Client: An arginine on a helix, flanked by leucine and aspartate, marks this site on my target, a ribonuclease A-domain protein from Percomorphaceae.

The target: MRIKQSPIKFLKRHLPSGTPDSVDYNEWEKFIKSLGGCDRPTQSFLHPKDLDRVRAVCSDEGGKVFKDNLCISQQPFTFVTVRSTPGTCGIRKVEQERKHLILACEVLENQCVPVHFEGNPTDQRPSNNHDVSTPCFIVDKLFL

My starting nanobody: EVQLVESGGGLVQAGGSLRLSCVASGIDVEKYLIAWYRQPPGNERDWVATIYGDDISYADSVKGRFTVSRDNAKNTLYLQMNSLEPEDTATYYCWDFFKGIWGQGTLVTVSS

Predicted structure:
Amino acid sequence: MRIKQSPIKFLKRHLPSGTPDSVDYNEWEKFIKSLGGCDRPTQSFLHPKDLDRVRAVCSDEGGKVFKDNLCISQQPFTFVTVRSTPGTCGIRKVEQERKHLILACEVLENQCVPVHFEGNPTDQRPSNNHDVSTPCFIVDKLFL
Amino acid sequence: EVQLVESGGGLVQAGGSLRLSCVASGIDVEKYLIAWYRQPPGNERDWVATIYGDDISYADSVKGRFTVSRDNAKNTLYLQMNSLEPEDTATYYCWDFFKGIWGQGTLVTVSS
Repeated sequence: MRIKQSPIKFLKRHLPSGTPDSVDYNEWEKFIKSLGGCDRPTQSFLHPKDLDRVRAVCSDEGGKVFKDNLCISQQPFTFVTVRSTPGTCGIRKVEQERKHLILACEVLENQCVPVHFEGNPTDQRPSNNHDVSTPCFIVDKLFL
Repeated sequence: EVQLVESGGGLVQAGGSLRLSCVASGIDVEKYLIAWYRQPPGNERDWVATIYGDDISYADSVKGRFTVSRDNAKNTLYLQMNSLEPEDTATYYCWDFFKGIWGQGTLVTVSS
């Protein structure tokens, strides 16, 4: 029953400004330190230019229902996953990934929007010919 | 019907200033997450800034030069752009995260 899941926190964690344009370890170490530390040893970063596409994952325009309130993106995203040593922020790995996103979606202001990055370590794919609905029902039934 | 209408673009000399407006209808700028984007000629759209309540975030390329503000009575978002550089030349859009709606854009040209 946590209400701390908000699109702002999701965006600050996964689409912060100033992410390096490369996979260079020194640039990423500097960036991670500038974010205020590395308490989370694995961090994934989407490019801010994809914000509109990220939002669409929670709708039938860009996603499909994966499970419960999780949606999987219909198209893959390119993003960077950084693994670091907690405390020192020493970079263990910087990996550019191309995977479908799995995001938790919630109804906020009568819209279904992403609030959590679930991760996709096993490279799950959207299923063909499956569920085209959203995980959130936000259309007034009286007008359907 | 949700609409976002940008205005205030134009031609300005490097080092100059402009203030862009994004007038919203059909949504409440106080309650919604609104972002500014820009698209330089022939390039992909770049994120500029985001505002949601009291939380404002800026791209590193504009931090310290651009300021977002909100006038709830006019349901309007502003982007104050100072110390403009030729690299700031772009069509500027506002975008509503919750509804997924783009404005039509307003062109800013910064000459050297």

Consultant: Every structure and outcome here comes from computation, with nothing measured by experiment. Numbering runs sequentially along each chain, without an antibody scheme. Each mutant is compared with the baseline, the best design so far.

Client: Binder Phe97, in CDR3, touches target Pro7, Leu51, Val113, Pro114 and that arginine, Arg55, which its backbone also hydrogen-bonds. What does Phe97→Gly do to predicted affinity?

Consultant: Lowers it, and no reliable pose emerges. Removing the ring probably empties a hydrophobic patch.

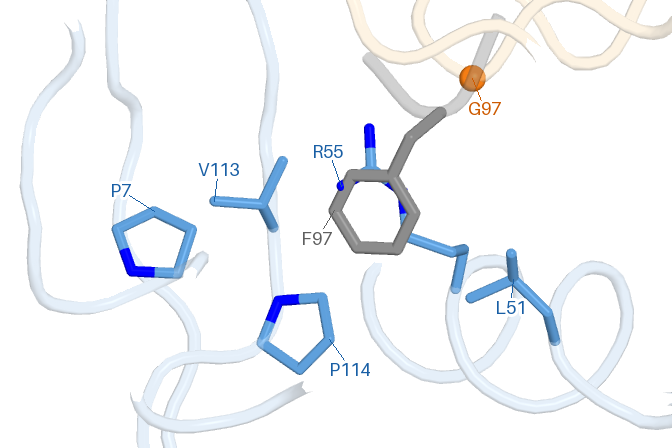
Phe97→Gly beside target Leu51, Arg55 and Pro114, with the old side chain gray, the new residue orange and the target blue. Here and below, any dashes link polar atoms that lie close in one sampled model; a bond that most other predictions lack is treated as absent in the text.

Client: Binder Gly100 grazes target Arg55. Tell me plainly whether Gly100→Lys helps or harms modelled binding.

Consultant: Helps greatly, so it joins the baseline. The lysine lies against Arg55 despite their like charges and forms a salt bridge with target Glu61. The pose shifts: binder Tyr37 gains a hydrogen bond to target Asp52, while binder Trp102 loses contact there. The rearrangement may matter as much as the bridge.

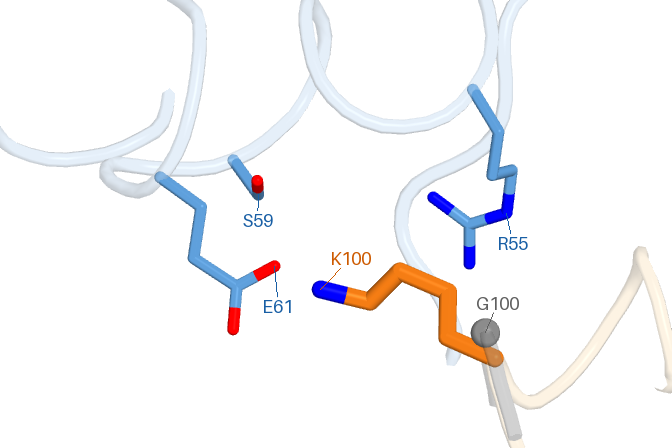
Gly100→Lys beside target Arg55, Ser59 and Glu61.

Client: Binder Trp95, in CDR3, covers target Leu51, Asp52 and Arg55. Does Trp95→Phe improve predicted binding, or is it a liability?

Consultant: It's a serious liability, leaving no dependable pose. The smaller ring probably cannot span that stretch of helix.

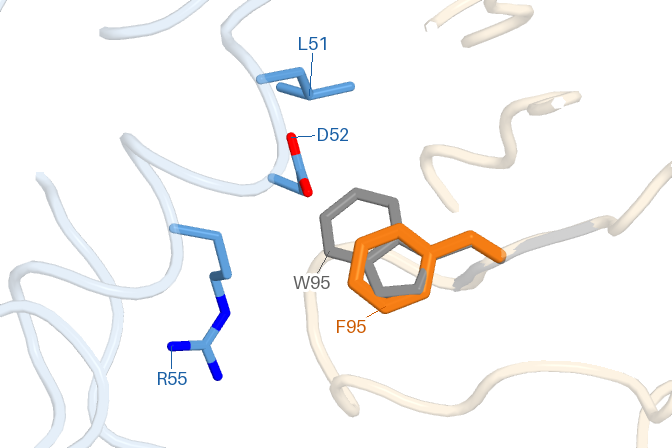
Trp95→Phe overlaid on the earlier pose, with target Leu51, Asp52 and Arg55.

Client: Binder Phe98 touches target Ile3, Leu108, Glu109, Gln111 and Val113, and its backbone hydrogen-bonds to Arg55. Before I order Phe98→Ile, is it expected to hurt binding?

Consultant: Yes, badly, and the placement becomes uncertain. Isoleucine's branching beside the backbone may fit this loop poorly.

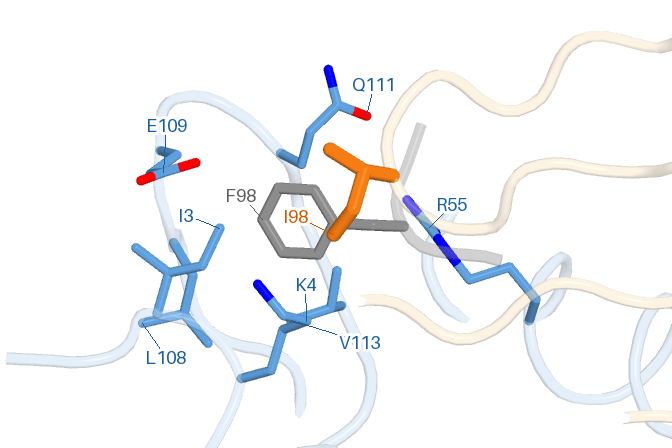
Phe98→Ile on the earlier pose, with target Leu108, Glu109, Gln111 and Val113.

Client: Binder Leu33, in CDR1, rests on target Leu11. What does Leu33→Ser do to computed affinity?

Consultant: Lowers it sharply, with no trustworthy pose. A small polar group is probably a poor partner for that leucine.

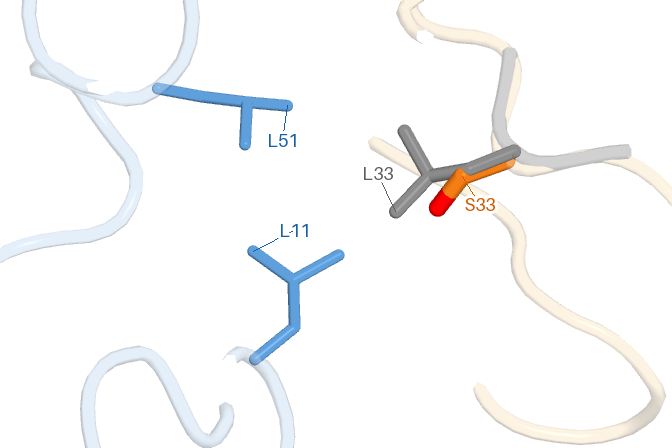
Leu33→Ser on the earlier pose, with target Leu11 and Leu51.

Client: Binder Lys31, also in CDR1, only brushes target Arg2. Does Lys31→Trp help or harm predicted binding?

Consultant: Harms it severely. No clear pose results, and so slight a contact doesn't explain why.

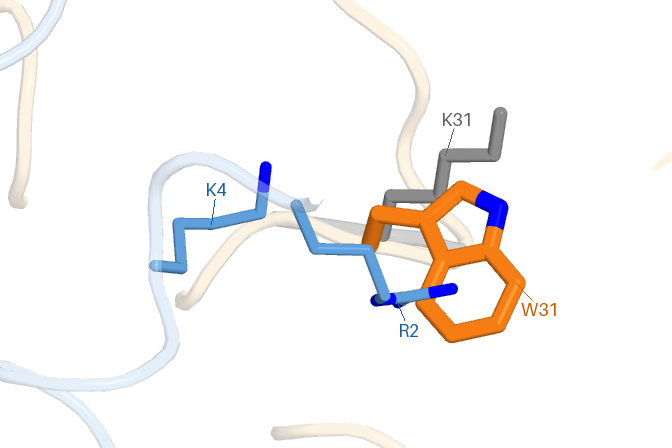
Lys31→Trp on the earlier pose, with target Arg2 and Lys4.

Client: Binder Tyr32 skims target Ile3 and Glu109, CDR2's Tyr52 meets target Lys12, and binder Phe98 lies along target Leu108 and its neighbours. Do Tyr32→Val, Tyr52→Ala and Phe98→Leu together improve modelled binding, or are they a liability?

Consultant: Neither; they're about neutral, and the baseline stays. Val32 and Ala52 make no lasting contact. Leu98 keeps the backbone bond to target Arg55 and touches Leu108, Glu109 and Gln111, suggesting that shape matters more than aromaticity there.

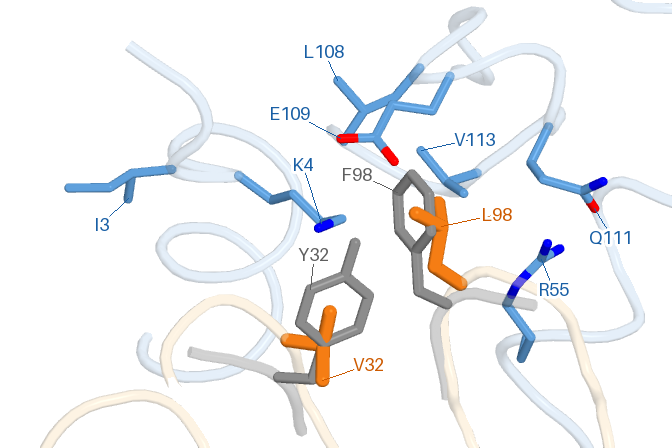
Phe98→Leu and Tyr32→Val beside target Ile3, Arg55, Leu108 and Glu109.

Client: Before Tyr52→Lys goes on the order sheet, does replacing that ring against target Lys12 hurt predicted binding?

Consultant: Yes, it suffers heavily, and the pose is unresolved. Repulsion from Lys12 is a plausible cause.

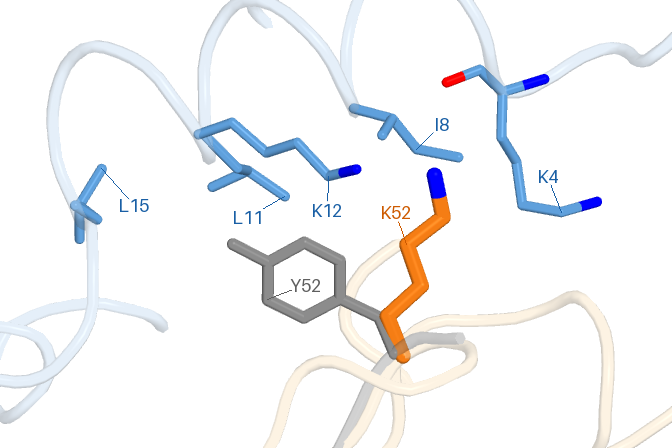
Tyr52→Lys on the earlier pose, with target Ile8, Leu11 and Lys12.

Client: Binder Asp55 grazes target Lys12, binder Trp95 covers the Arg55 helix, and binder Lys99 touches target Gln111. What do Asp55→Gln, Trp95→Arg and Lys99→Arg do to expected affinity?

Consultant: Lower it steeply, with no credible pose. I suspect trading tryptophan for a positive charge beside target Arg55, but this mutant can't separate the edits.

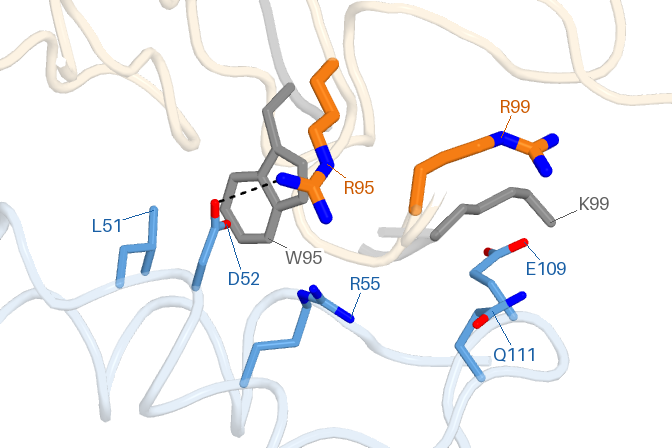
Trp95→Arg and Lys99→Arg beside target Asp52, Arg55 and Gln111.

Client: Binder Phe97 now sits among target Leu11, Leu51, Arg55 and Pro114. Tell me plainly whether Phe97→Leu helps or harms computed binding.

Consultant: Harms it greatly, leaving the placement in doubt. With glycine also losing, this patch seems to need the ring's size and flatness.

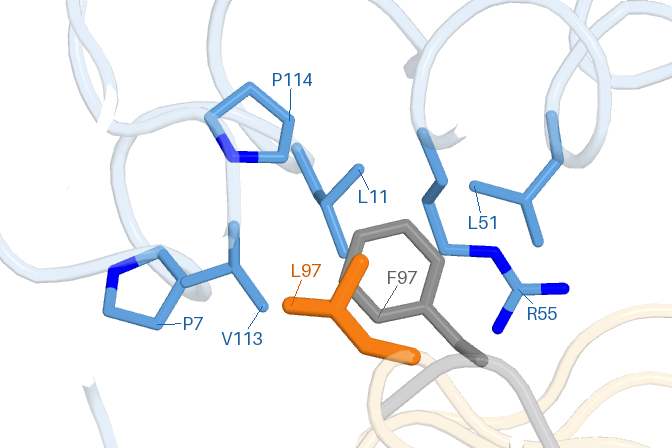
Phe97→Leu beside target Leu11, Leu51, Arg55 and Pro114.

Client: Back to binder Tyr52, against target Lys12. Does Tyr52→Gly improve predicted binding, or is it a liability?

Consultant: A major liability, with no settled pose. Alanine is tolerated, albeit alongside other edits, so glycine may make CDR2 too flexible.

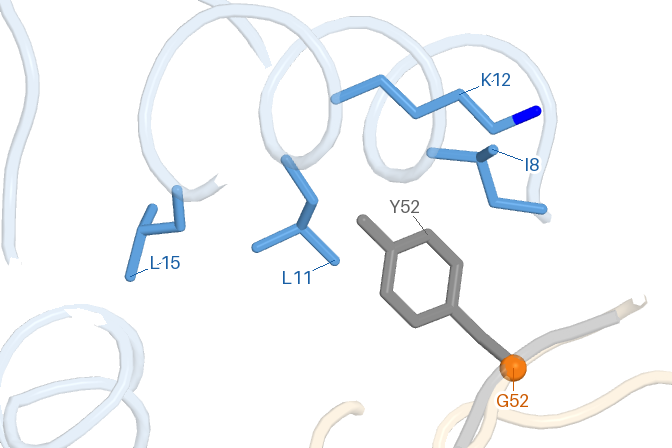
Tyr52→Gly on the earlier pose, with target Ile8, Leu11 and Lys12.

Client: Binder Lys99 leans on target Gln111. Before I order Lys99→Arg alone, does it hurt modelled binding?

Consultant: No, it actually helps, and it is carried forward. Arg99 still touches Gln111, while binder Lys100 loses its bridge to target Glu61, so the contacts don't explain the gain.

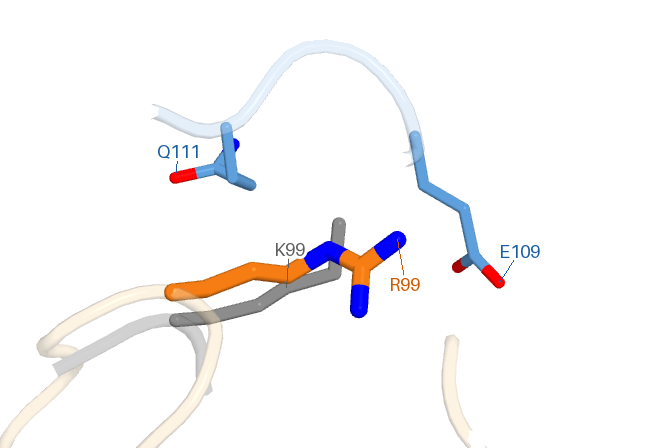
Lys99→Arg beside target Glu109 and Gln111.

Client: Binder Leu33 now only just reaches target Leu11 and Leu51. What does Leu33→Pro do to predicted affinity?

Consultant: Raises it, giving a new baseline. Pro33 nestles against both leucines, perhaps because its compact ring steadies the loop. Binder Tyr32 trades a hydrogen bond to target Glu109 for contact with Pro7, binder Tyr52 moves from target Ile8 to Leu11, and binder Ser57 reaches target Pro48.

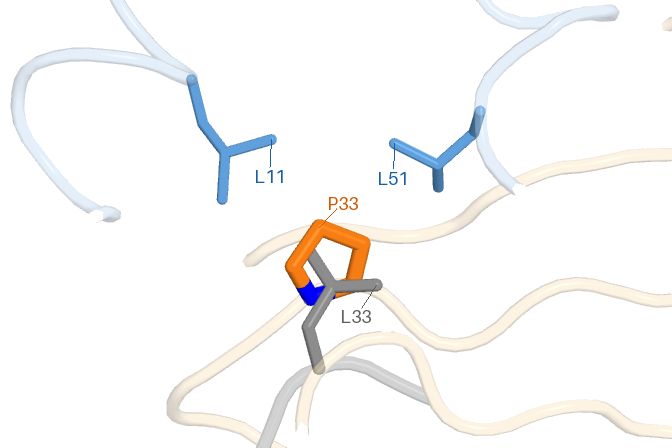
Leu33→Pro beside target Leu11 and Leu51.

Client: Binder Tyr32, Asp55 and Ser57 touch target Pro7, Ser17 and Pro48 respectively. Do Tyr32→Leu, Asp55→Tyr and Ser57→Met help or harm expected binding?

Consultant: Harm it badly, and no convincing pose remains. Added bulk may crowd CDR2, though no single edit can be blamed.

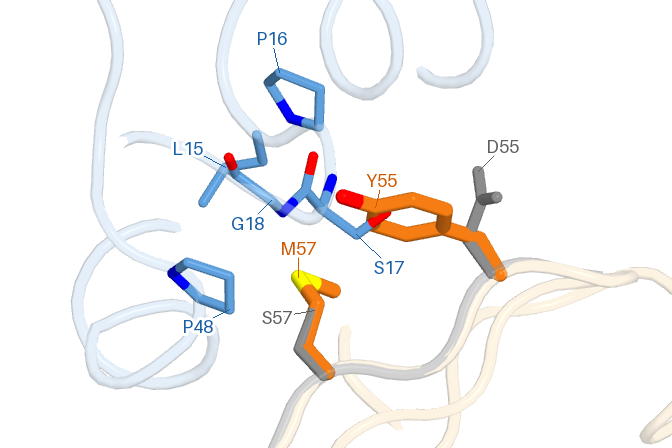
Asp55→Tyr and Ser57→Met on the earlier pose, with target Ser17 and Pro48.

Client: Binder Tyr52, Arg99 and Lys100 meet target Leu11, Gln111 and Arg55 respectively. Do Tyr52→Phe, Arg99→Phe and Lys100→Gly improve computed binding, or are they a liability?

Consultant: They improve it, and all enter the baseline. Phe52 contacts target Ile8, Leu11 and Lys12, Phe99 keeps Gln111, and Gly100 just brushes Arg55. Binder Trp102 regains target Asp52. Broader nonpolar contact and less repulsion near Arg55 may both contribute, but the credit belongs to the set.

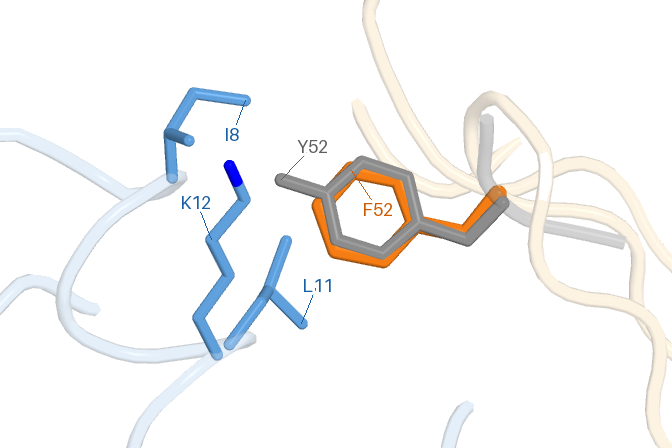
Tyr52→Phe beside target Ile8, Leu11 and Lys12.

Client: Binder Pro33 and Phe97 share target Leu11 and Leu51, and binder Ser57 touches target Pro48. Before I order Pro33→Ile, Ser57→Leu and Phe97→Glu together, do they hurt predicted binding?

Consultant: Yes, severely, with no reliable pose. A charge replacing Phe97 among leucines is the likeliest cause, although it isn't isolated.

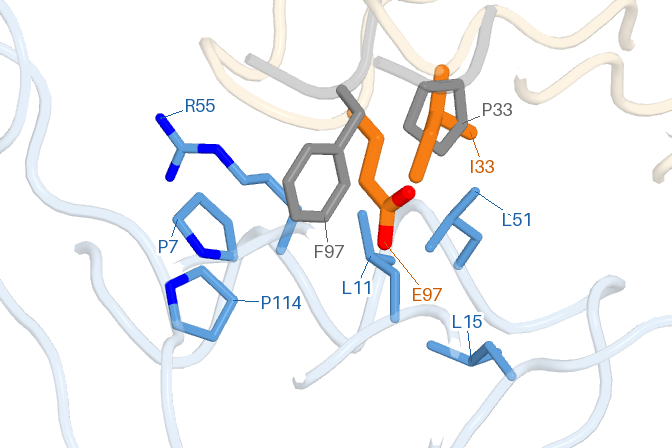
Phe97→Glu and Pro33→Ile on the earlier pose, with target Leu11, Leu51 and Arg55.

Client: Which design comes out best?

Consultant: The one carrying Leu33→Pro, Tyr52→Phe and Lys99→Phe relative to the start, with Gly100 restored. It is predicted to bind far better than the starting nanobody, and its modelled interface is confident.

Its sequence: EVQLVESGGGLVQAGGSLRLSCVASGIDVEKYPIAWYRQPPGNERDWVATIFGDDISYADSVKGRFTVSRDNAKNTLYLQMNSLEPEDTATYYCWDFFFGIWGQGTLVTVSS

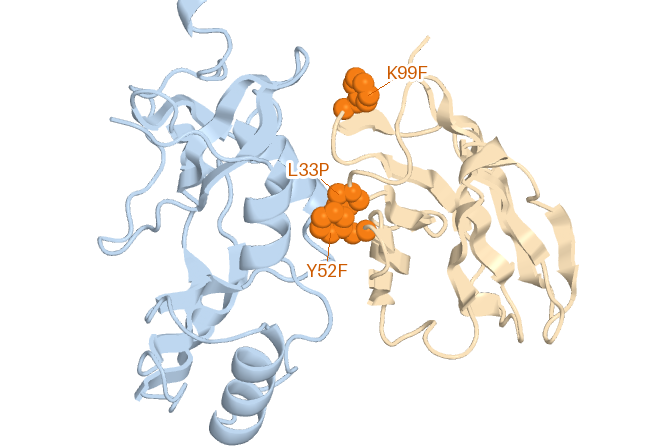
The final complex, target pale blue and binder pale orange, with side chains changed from the start as orange spheres.

Client: So what does this target want from a binder?

Consultant: The predictions favor large aromatics, binder Trp95 and Phe97, around target Leu51 and Arg55, with the backbone of binder residues 97 and 98 hydrogen-bonding to that arginine. Binder position 98 suits phenylalanine, or possibly leucine, and position 99 accepts arginine or phenylalanine against target Gln111. Nonpolar Pro33 and Phe52 on the binder cover target Leu11 and its surroundings. From the framework, Tyr37 and Trp102 meet target Asp52, while Trp47 lies over the target's Pro48 loop.

On the binder, the predictions disfavor shrinking residue 95 or 97, isoleucine at 98, serine at 33, lysine or glycine at 52, and tryptophan at 31. Charges at 95 or 97 also look risky, though that evidence comes only from combined edits.